User: What surface does this 91-residue minibinder cover on its target, a predicted TIM-barrel enzyme from Gammaproteobacteria?

Target: MPPLNVLIQINISDEQSKSGIVLSELPALAEAVAALPNLCLRGLMAIPAPEHDYQRQLATFGQMNDAFQELKLRYPQVDTLSMGMTDDMQAAIAAGSTMVRIGTRNFWRP

Starting binder: LERATVDFLPGHAILRAMGRSFTLRPKPGLSDDDRRAALQIMARMMGGDPVDPNPPDPDDQVFRVPPPLSDAENRESLAALGRYLDIRENQ

Predicted structure:
């Protein structure tokens, strides 16, 4: 049976009780996932708190990319950084996102 | 090669590609399949391929971010968008 591909969700915003672990917990969780034969750690995911300032978006996504690059050094199969949605995807892409989520309802139906 | 960008706004989008800028507006009467196809073309210009080729919500999709398209590929993609969108060059 092929292993299940998983992403570790990071609560990068640090502003309230949301899903995911904090970055300091990542090494321990990544090691635990890597030890499970039915899982394949592919990378990280984040859904930060809403932010409208491009430079602040870049800073937050940059922290995710730094953690992602460090994780890839240890786990070569890590290839996915899922971050960025419609309103901040340009910053997410610029910061190294490999997967973005695009909602277009207001474009089609203003 | 510089990656194209799309800024989605209510009722229109601003596409920047090939050193040029375009305003994109949906044509009336688009089906779910039309919107799915148009979004996939716009995402491919930003260097994205859809993760699910038939997503359950065509207005909310996940895309992988691959390398940018060439100018020739962007021109072809922009021409293909004309089936779904009214396209006006800015500047």
């Amino acid at each position: 049976m092929p292993p299940l591909n998983v992403l570790i969700q990071i609560n990068i915003s640090d502003e309230q009780s949301k899903s995911g672990i904090v970055l300091s917990e990542l090494p321990a969780l990544a090691e635990a996932v890597a030890a499970l034969p039915n899982l394949c750690l592919r990378g990280l995911m984040a859904i930060p708190a809403p932010e409208h300032d491009y430079q602040r978006q870049l800073a937050t996504f940059g922290q995710m990319n730094d953690a992602f690059q460090e994780l890839k050094l240890r786990y070569p199969q890590v290839d996915t950084l899922s971050m960025g949605m419609t309103d901040d995807m340009q910053a997410a892409i610029a910061a190294g996102s490999t997967m973005v989520r695009i909602g277009t309802r207001n474009f089609w139906r203003p | 090669l510089e990656r194209a960008t799309v800024d989605f706004l209510p009722g229109h989008a601003i596409l920047r590609a090939m050193g040029r800028s375009f305003t994109l507006r949906p044509k009336p009467g688009l089906s779910d399949d039309d919107r799915r196809a148009a979004l996939q073309i716009m995402a491919r210009m930003m260097g994205g391929d859809p993760v699910d080729p038939n997503p359950p919500d065509p207005d909310d999709q996940v895309f992988r971010v691959p390398p940018p398209l060439s100018d020739a590929e962007n021109r072809e993609s922009l021409a293909a968008l004309g089936r779904y969108l009214d396209i006006r060059e800015n500047q």

Reply: It pairs with the target strand running from M99 to G103 and covers nearby helical residues, including M89, I93, F107 and W108. All structures and binding changes here are computed, not measured.

User: Report the expected binding outcome of R35W/D59Y relative to the start.

Reply: Likely impaired. Originally, binder helix residue R35 and loop residue D59 rest against target W108, and D59 hydrogen-bonds to target T104 and W108. The mutant cannot be placed reliably, so its contacts are unknown.

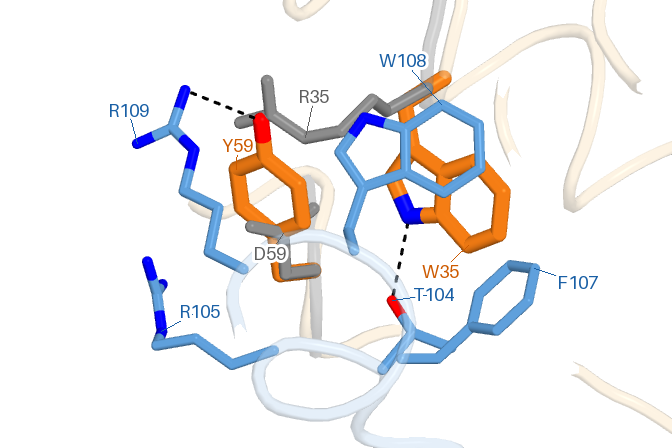
R35W/D59Y near target T104 and W108, with old side chains gray, new ones orange and target residues blue. In every panel, a dashed line is a polar contact in that particular model; some don't hold up in repeat predictions, and the text doesn't count them.

User: Could H12D/A13M cost the binder some of its grip?

Reply: No, the predicted grip stays about as before. On the binder's second strand, position 12 still grazes target F107, while methionine at 13 leans on that ring as alanine does. The start remains the running best.

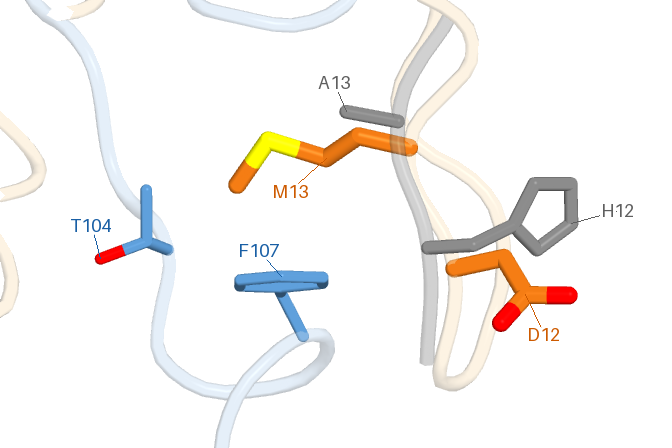
H12D/A13M beside target T104 and F107.

User: I'm deciding whether to order H12R/G48L. Does it bind better or worse?

Reply: Far better, by prediction, and it becomes the running best. Binder strand residue G48 has no stable target contact, whereas leucine reaches target V100, plausibly burying more nonpolar surface. Binder R12 only brushes target F107, like the histidine. Binder M42 loses target F107 and binder V65 loses target V100. Neither substitution is tested alone.

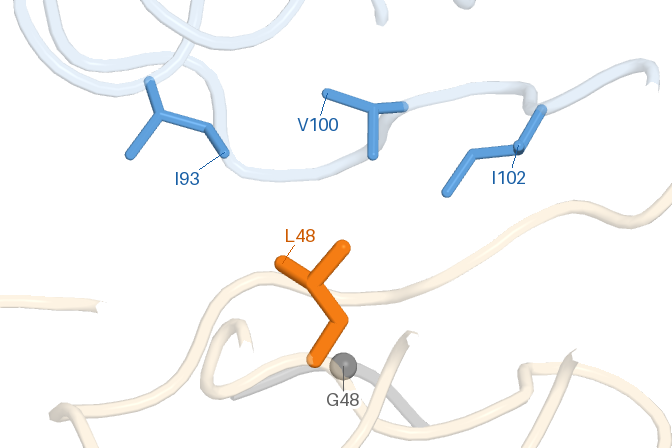
G48L beside target I93, V100 and I102.

User: What is expected of M46I/D57Y relative to that running best?

Reply: Binding is likely impaired. Binder helix position 46 keeps touching target M89, and binder M42 regains target F107. However, tyrosine at loop position 57 removes a salt bridge to target R105, which may explain the drop.

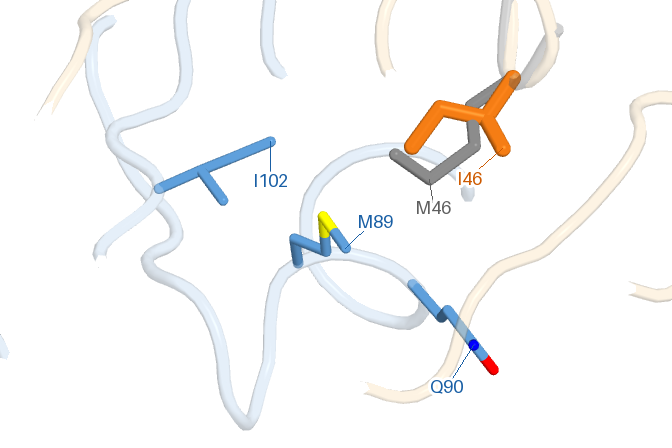
M46I near target M89, Q90 and I102.

User: Could V51Y/P66V loosen the grip?

Reply: No, the modelled grip tightens greatly, and both loop substitutions join the running best. Tyrosine at 51 meets target M99 as valine does, perhaps giving the methionine a broader face to lie on. Position 66 has no lasting target contact either way, so the contacts leave this gain largely unexplained.

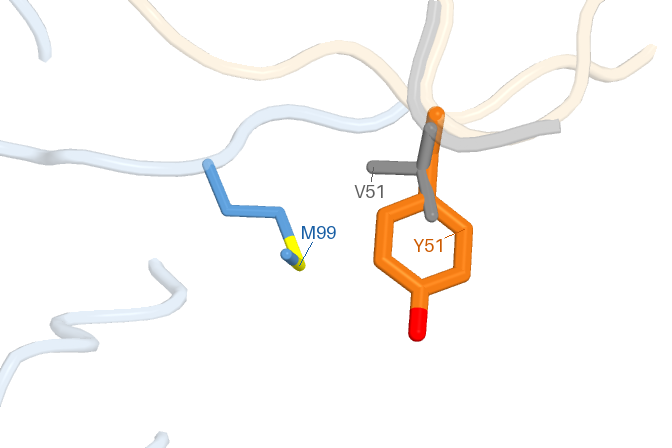
V51Y beside target M99.

User: Would R3M/G11M bind better or worse than the running best?

Reply: Worse; predicted binding drops. Binder loop position 3 stays against target I93, and loop position 11 keeps its backbone hydrogen bond to target N106 while adding contact with P110. Binder F8 loses target M89. Replacing a flexible glycine might strain the loop, but the contacts give no clear cause.

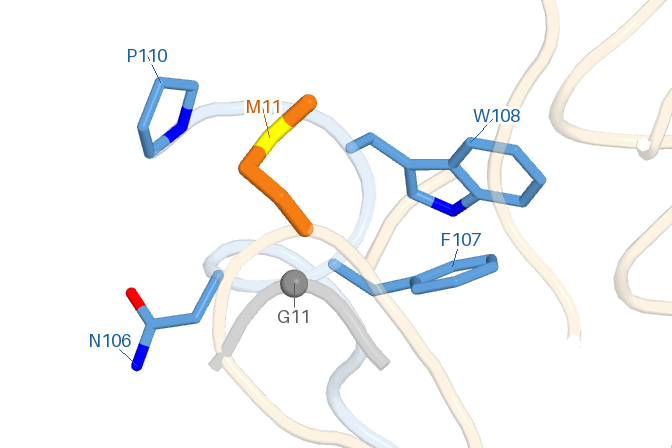
G11M near target N106, F107 and P110.

User: Give the expected outcome of R35L/R64T.

Reply: Likely comparable to the running best. Leucine takes over arginine's contact with target W108, and strand position 64 still skims target T98 and M99. A new salt bridge from binder D32 to target R109 may offset binder D59 losing target W108 and binder F8 losing target M89.

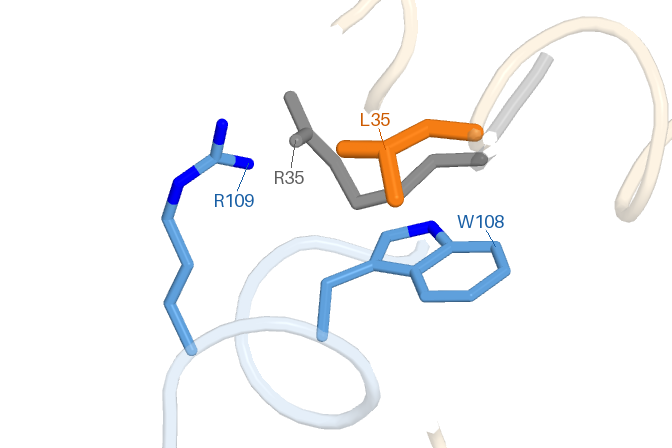
R35L beside target W108 and R109.

User: Might A13L/M42L weaken the hold?

Reply: No, the computed hold is about the same. Position 13 stays on target F107, while helix position 42 lets go of target W108. Binder P10 gains target P110, and binder G11 adds a backbone hydrogen bond to target F107, possibly compensating.

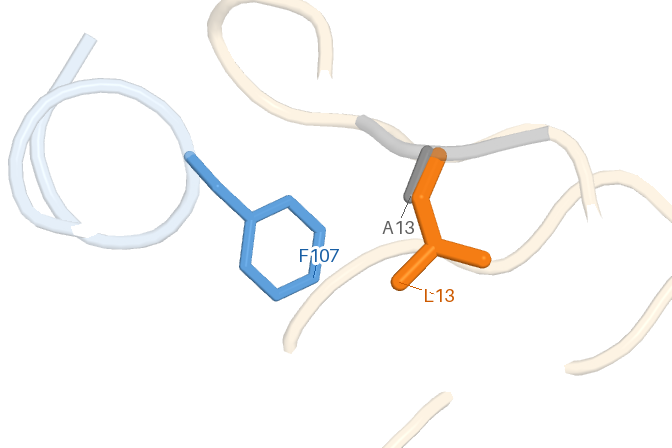
A13L beside target F107.

User: I'm considering ordering R3M/L48D. Better or worse?

Reply: Far worse; predicted binding drops sharply. Position 3 retains target I93, but aspartate trades leucine's packing against target V100 for glancing contacts with M89, I93, V100 and I102. Binder F8 also loses target M89. A charge in this oily patch probably sheds water without finding a polar partner.

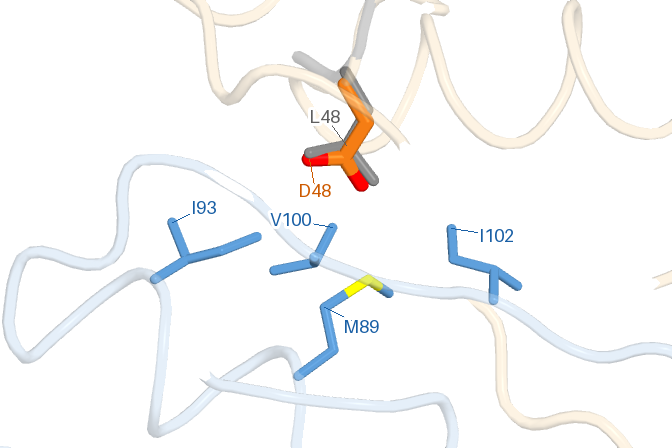
L48D among target M89, I93, V100 and I102.

User: How is R3P/L48Q expected to compare with the running best?

Reply: Binding is likely impaired. Glutamine still reaches target V100, though its polar amide may suit that surface less than leucine. Proline gives up arginine's contact with target I93, while binder T5 and F8 lose target Q90 and M89, respectively. Either substitution could be responsible.

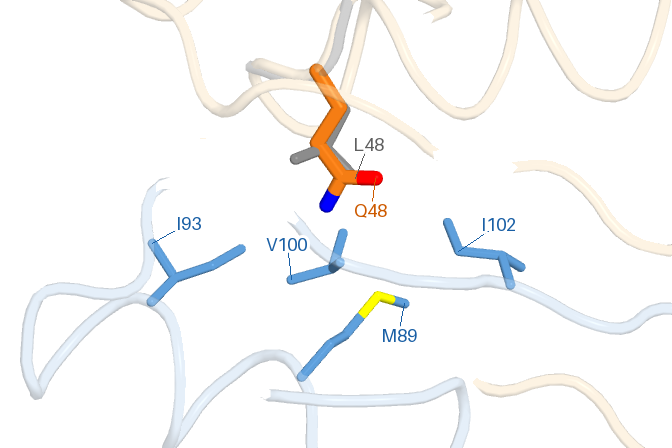
L48Q among target M89, I93, V100 and I102.

User: Could P26F/R64W cost some grip?

Reply: Yes, the modelled grip loosens. Binder strand residue P26 touches both target F107 and W108, whereas phenylalanine keeps only F107. Tryptophan at 64 makes fuller contact with target M99, and binder F8 loses target M89. Compact proline may fit the aromatic pair better.

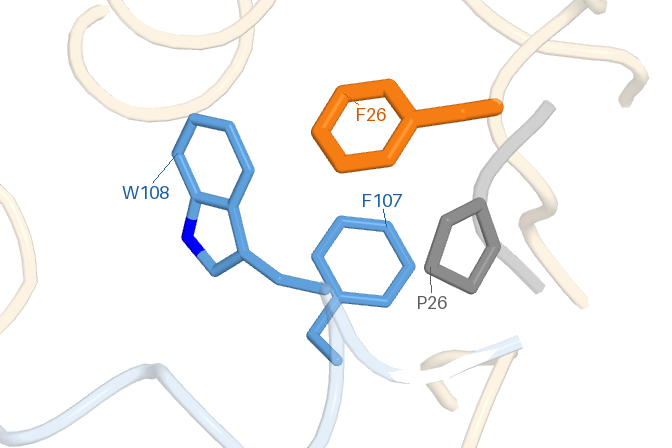
P26F beside target F107 and W108.

User: If I order D7R/L85F, should I expect better or worse binding?

Reply: Neither; it is predicted to be about the same. Strand position 7 loses only a faint contact with target Q90, and phenylalanine at strand position 85 covers target F107 and W108 as leucine does. Binder G11 switches its backbone bond from target N106 to F107, binder L39 gains target I102, and binder A38 loses target W108.

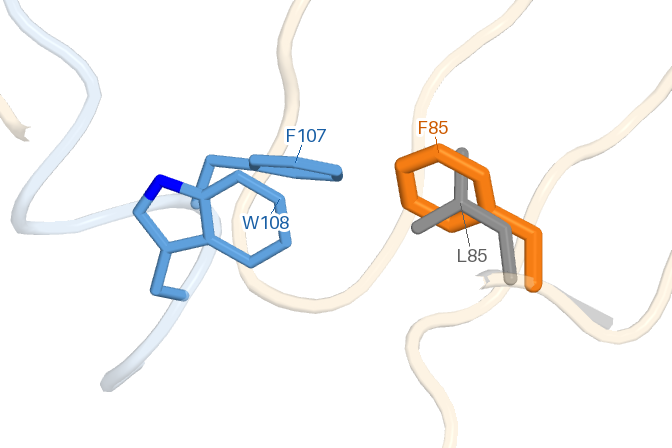
L85F beside target F107 and W108.

User: Report the expected outcome of P10K/R12F.

Reply: Likely comparable. Before and after, loop position 10 only skirts target N106 and P110, as position 12 does target F107. Such marginal positions probably leave room for varied chemistry.

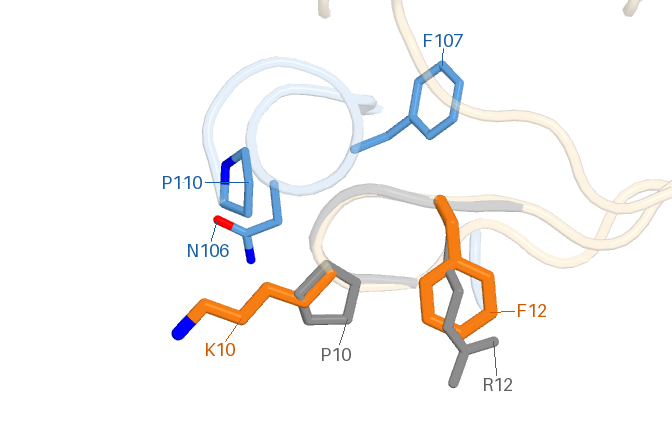
P10K/R12F near target N106, F107 and P110.

User: Could V6L/R64Q relax the binder's grip?

Reply: No, the predicted grip holds roughly steady. Strand position 6 exchanges a light touch on target M89 for a backbone hydrogen bond to target Q90. Position 64 stays at the fringe of target T98 and M99.

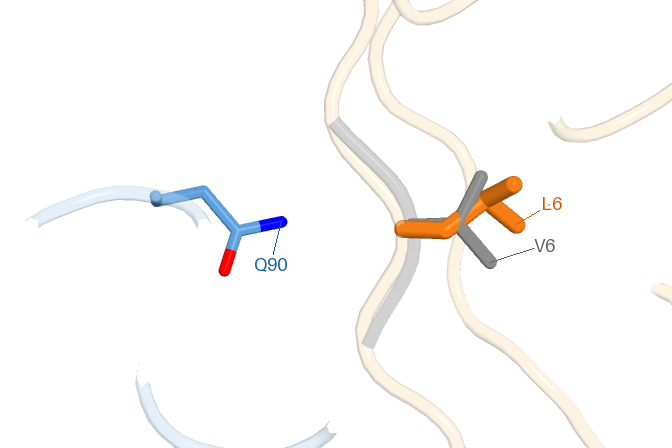
V6L beside target Q90.

User: I'm weighing P10D/F63D. Does it bind better or worse?

Reply: Far worse, according to the prediction. Strand position 63 keeps its backbone bond to target V100 but loses the ring that lies against I102, and binder F8 loses target T86 and M89. Replacing that ring with a charge probably outweighs binder D10's new hydrogen bond to target N106 and binder L48's added contact with target I102.

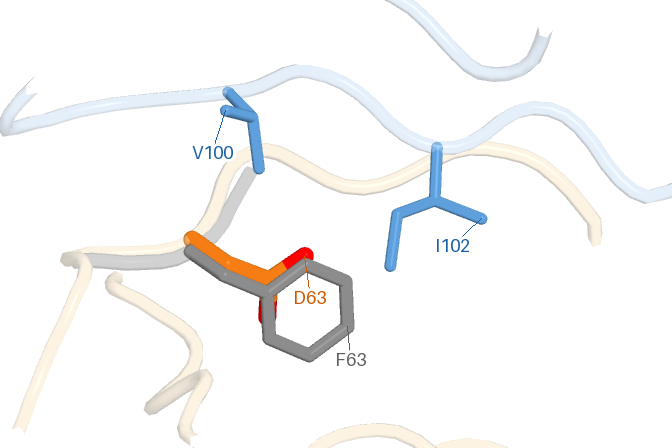
F63D beside target V100 and I102.

User: What outcome is expected for A13Y/P26V?

Reply: Likely impaired binding. Tyrosine at 13 keeps target F107, but valine at 26 retains only W108 of the target's aromatic pair. Binder L30 and A38 both lose target W108, binder L39 gains target I102, and binder G11's backbone bond moves to target F107. The new shapes may disturb packing around the two rings.

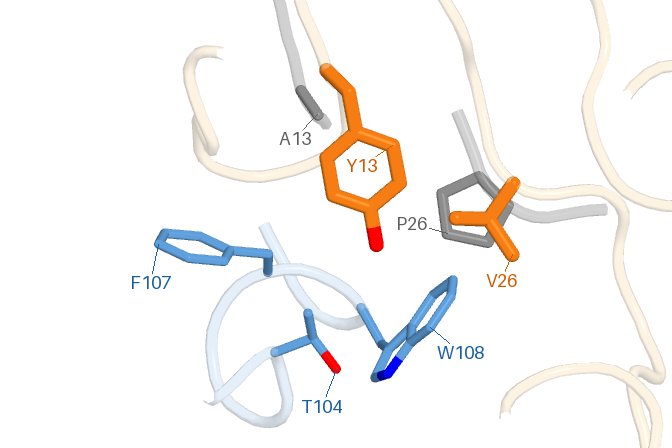
A13Y/P26V near target T104, F107 and W108.

User: Might L48H/F63W cost the binder some grip?

Reply: Yes, the computed grip loosens greatly. Position 48 shifts from target V100 to I93, while tryptophan at 63 keeps its backbone bond and touches target V100 as well as I102. Binder R3, F8 and A38 lose target I93, I102 and W108, respectively, although binder L39 gains that tryptophan. A polar histidine and a larger ring may crowd this patch.

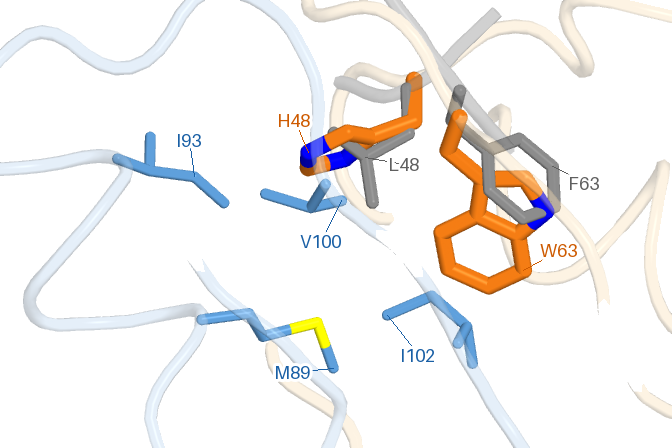
L48H/F63W among target M89, I93, V100 and I102.

User: Which design is best overall?

Reply: The one carrying H12R/G48L/V51Y/P66V, predicted to bind far better than the start, with a confidently modelled interface.

Its sequence: LERATVDFLPGRAILRAMGRSFTLRPKPGLSDDDRRAALQIMARMMGLDPYDPNPPDPDDQVFRVVPPLSDAENRESLAALGRYLDIRENQ

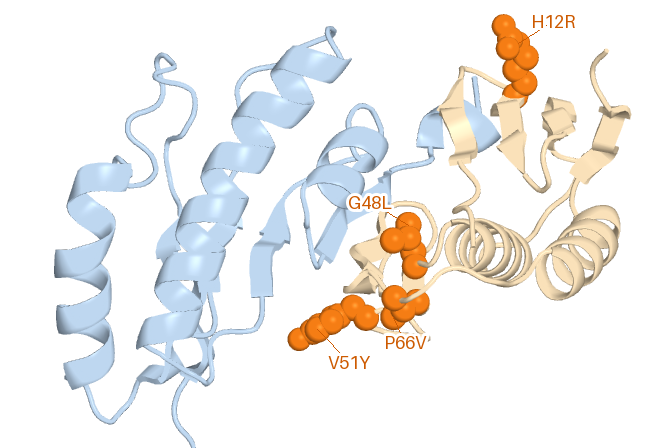
The final complex, with the target pale blue, the binder pale orange and side chains that differ from the start as orange spheres.

User: What does this target want from a binder?

Reply: The predictions favor backbone pairing surrounded by well-fitted nonpolar side chains. Binder D59, Q61, F63 and V65 bond to the backbone of target T104, I102, V100 and T98. Leucine at 48 and phenylalanine at 63 cover target V100 and I102, while binder F8 spans target M89 to F107. Tyrosine at 51, against target M99, is favored together with valine at 66. Compact binder P26 and a large hydrophobic residue at 85 meet target F107 and W108, and acidic binder D57 and D60 pair with target R105 and R101.

The predictions disfavor polar or charged residues at 48, aspartate or tryptophan at 63, phenylalanine or valine at 26, and tyrosine in place of the aspartates at 57 and 59. Binder position 12 appears permissive. Because every mutant pairs two substitutions, these preferences for individual positions remain inferences.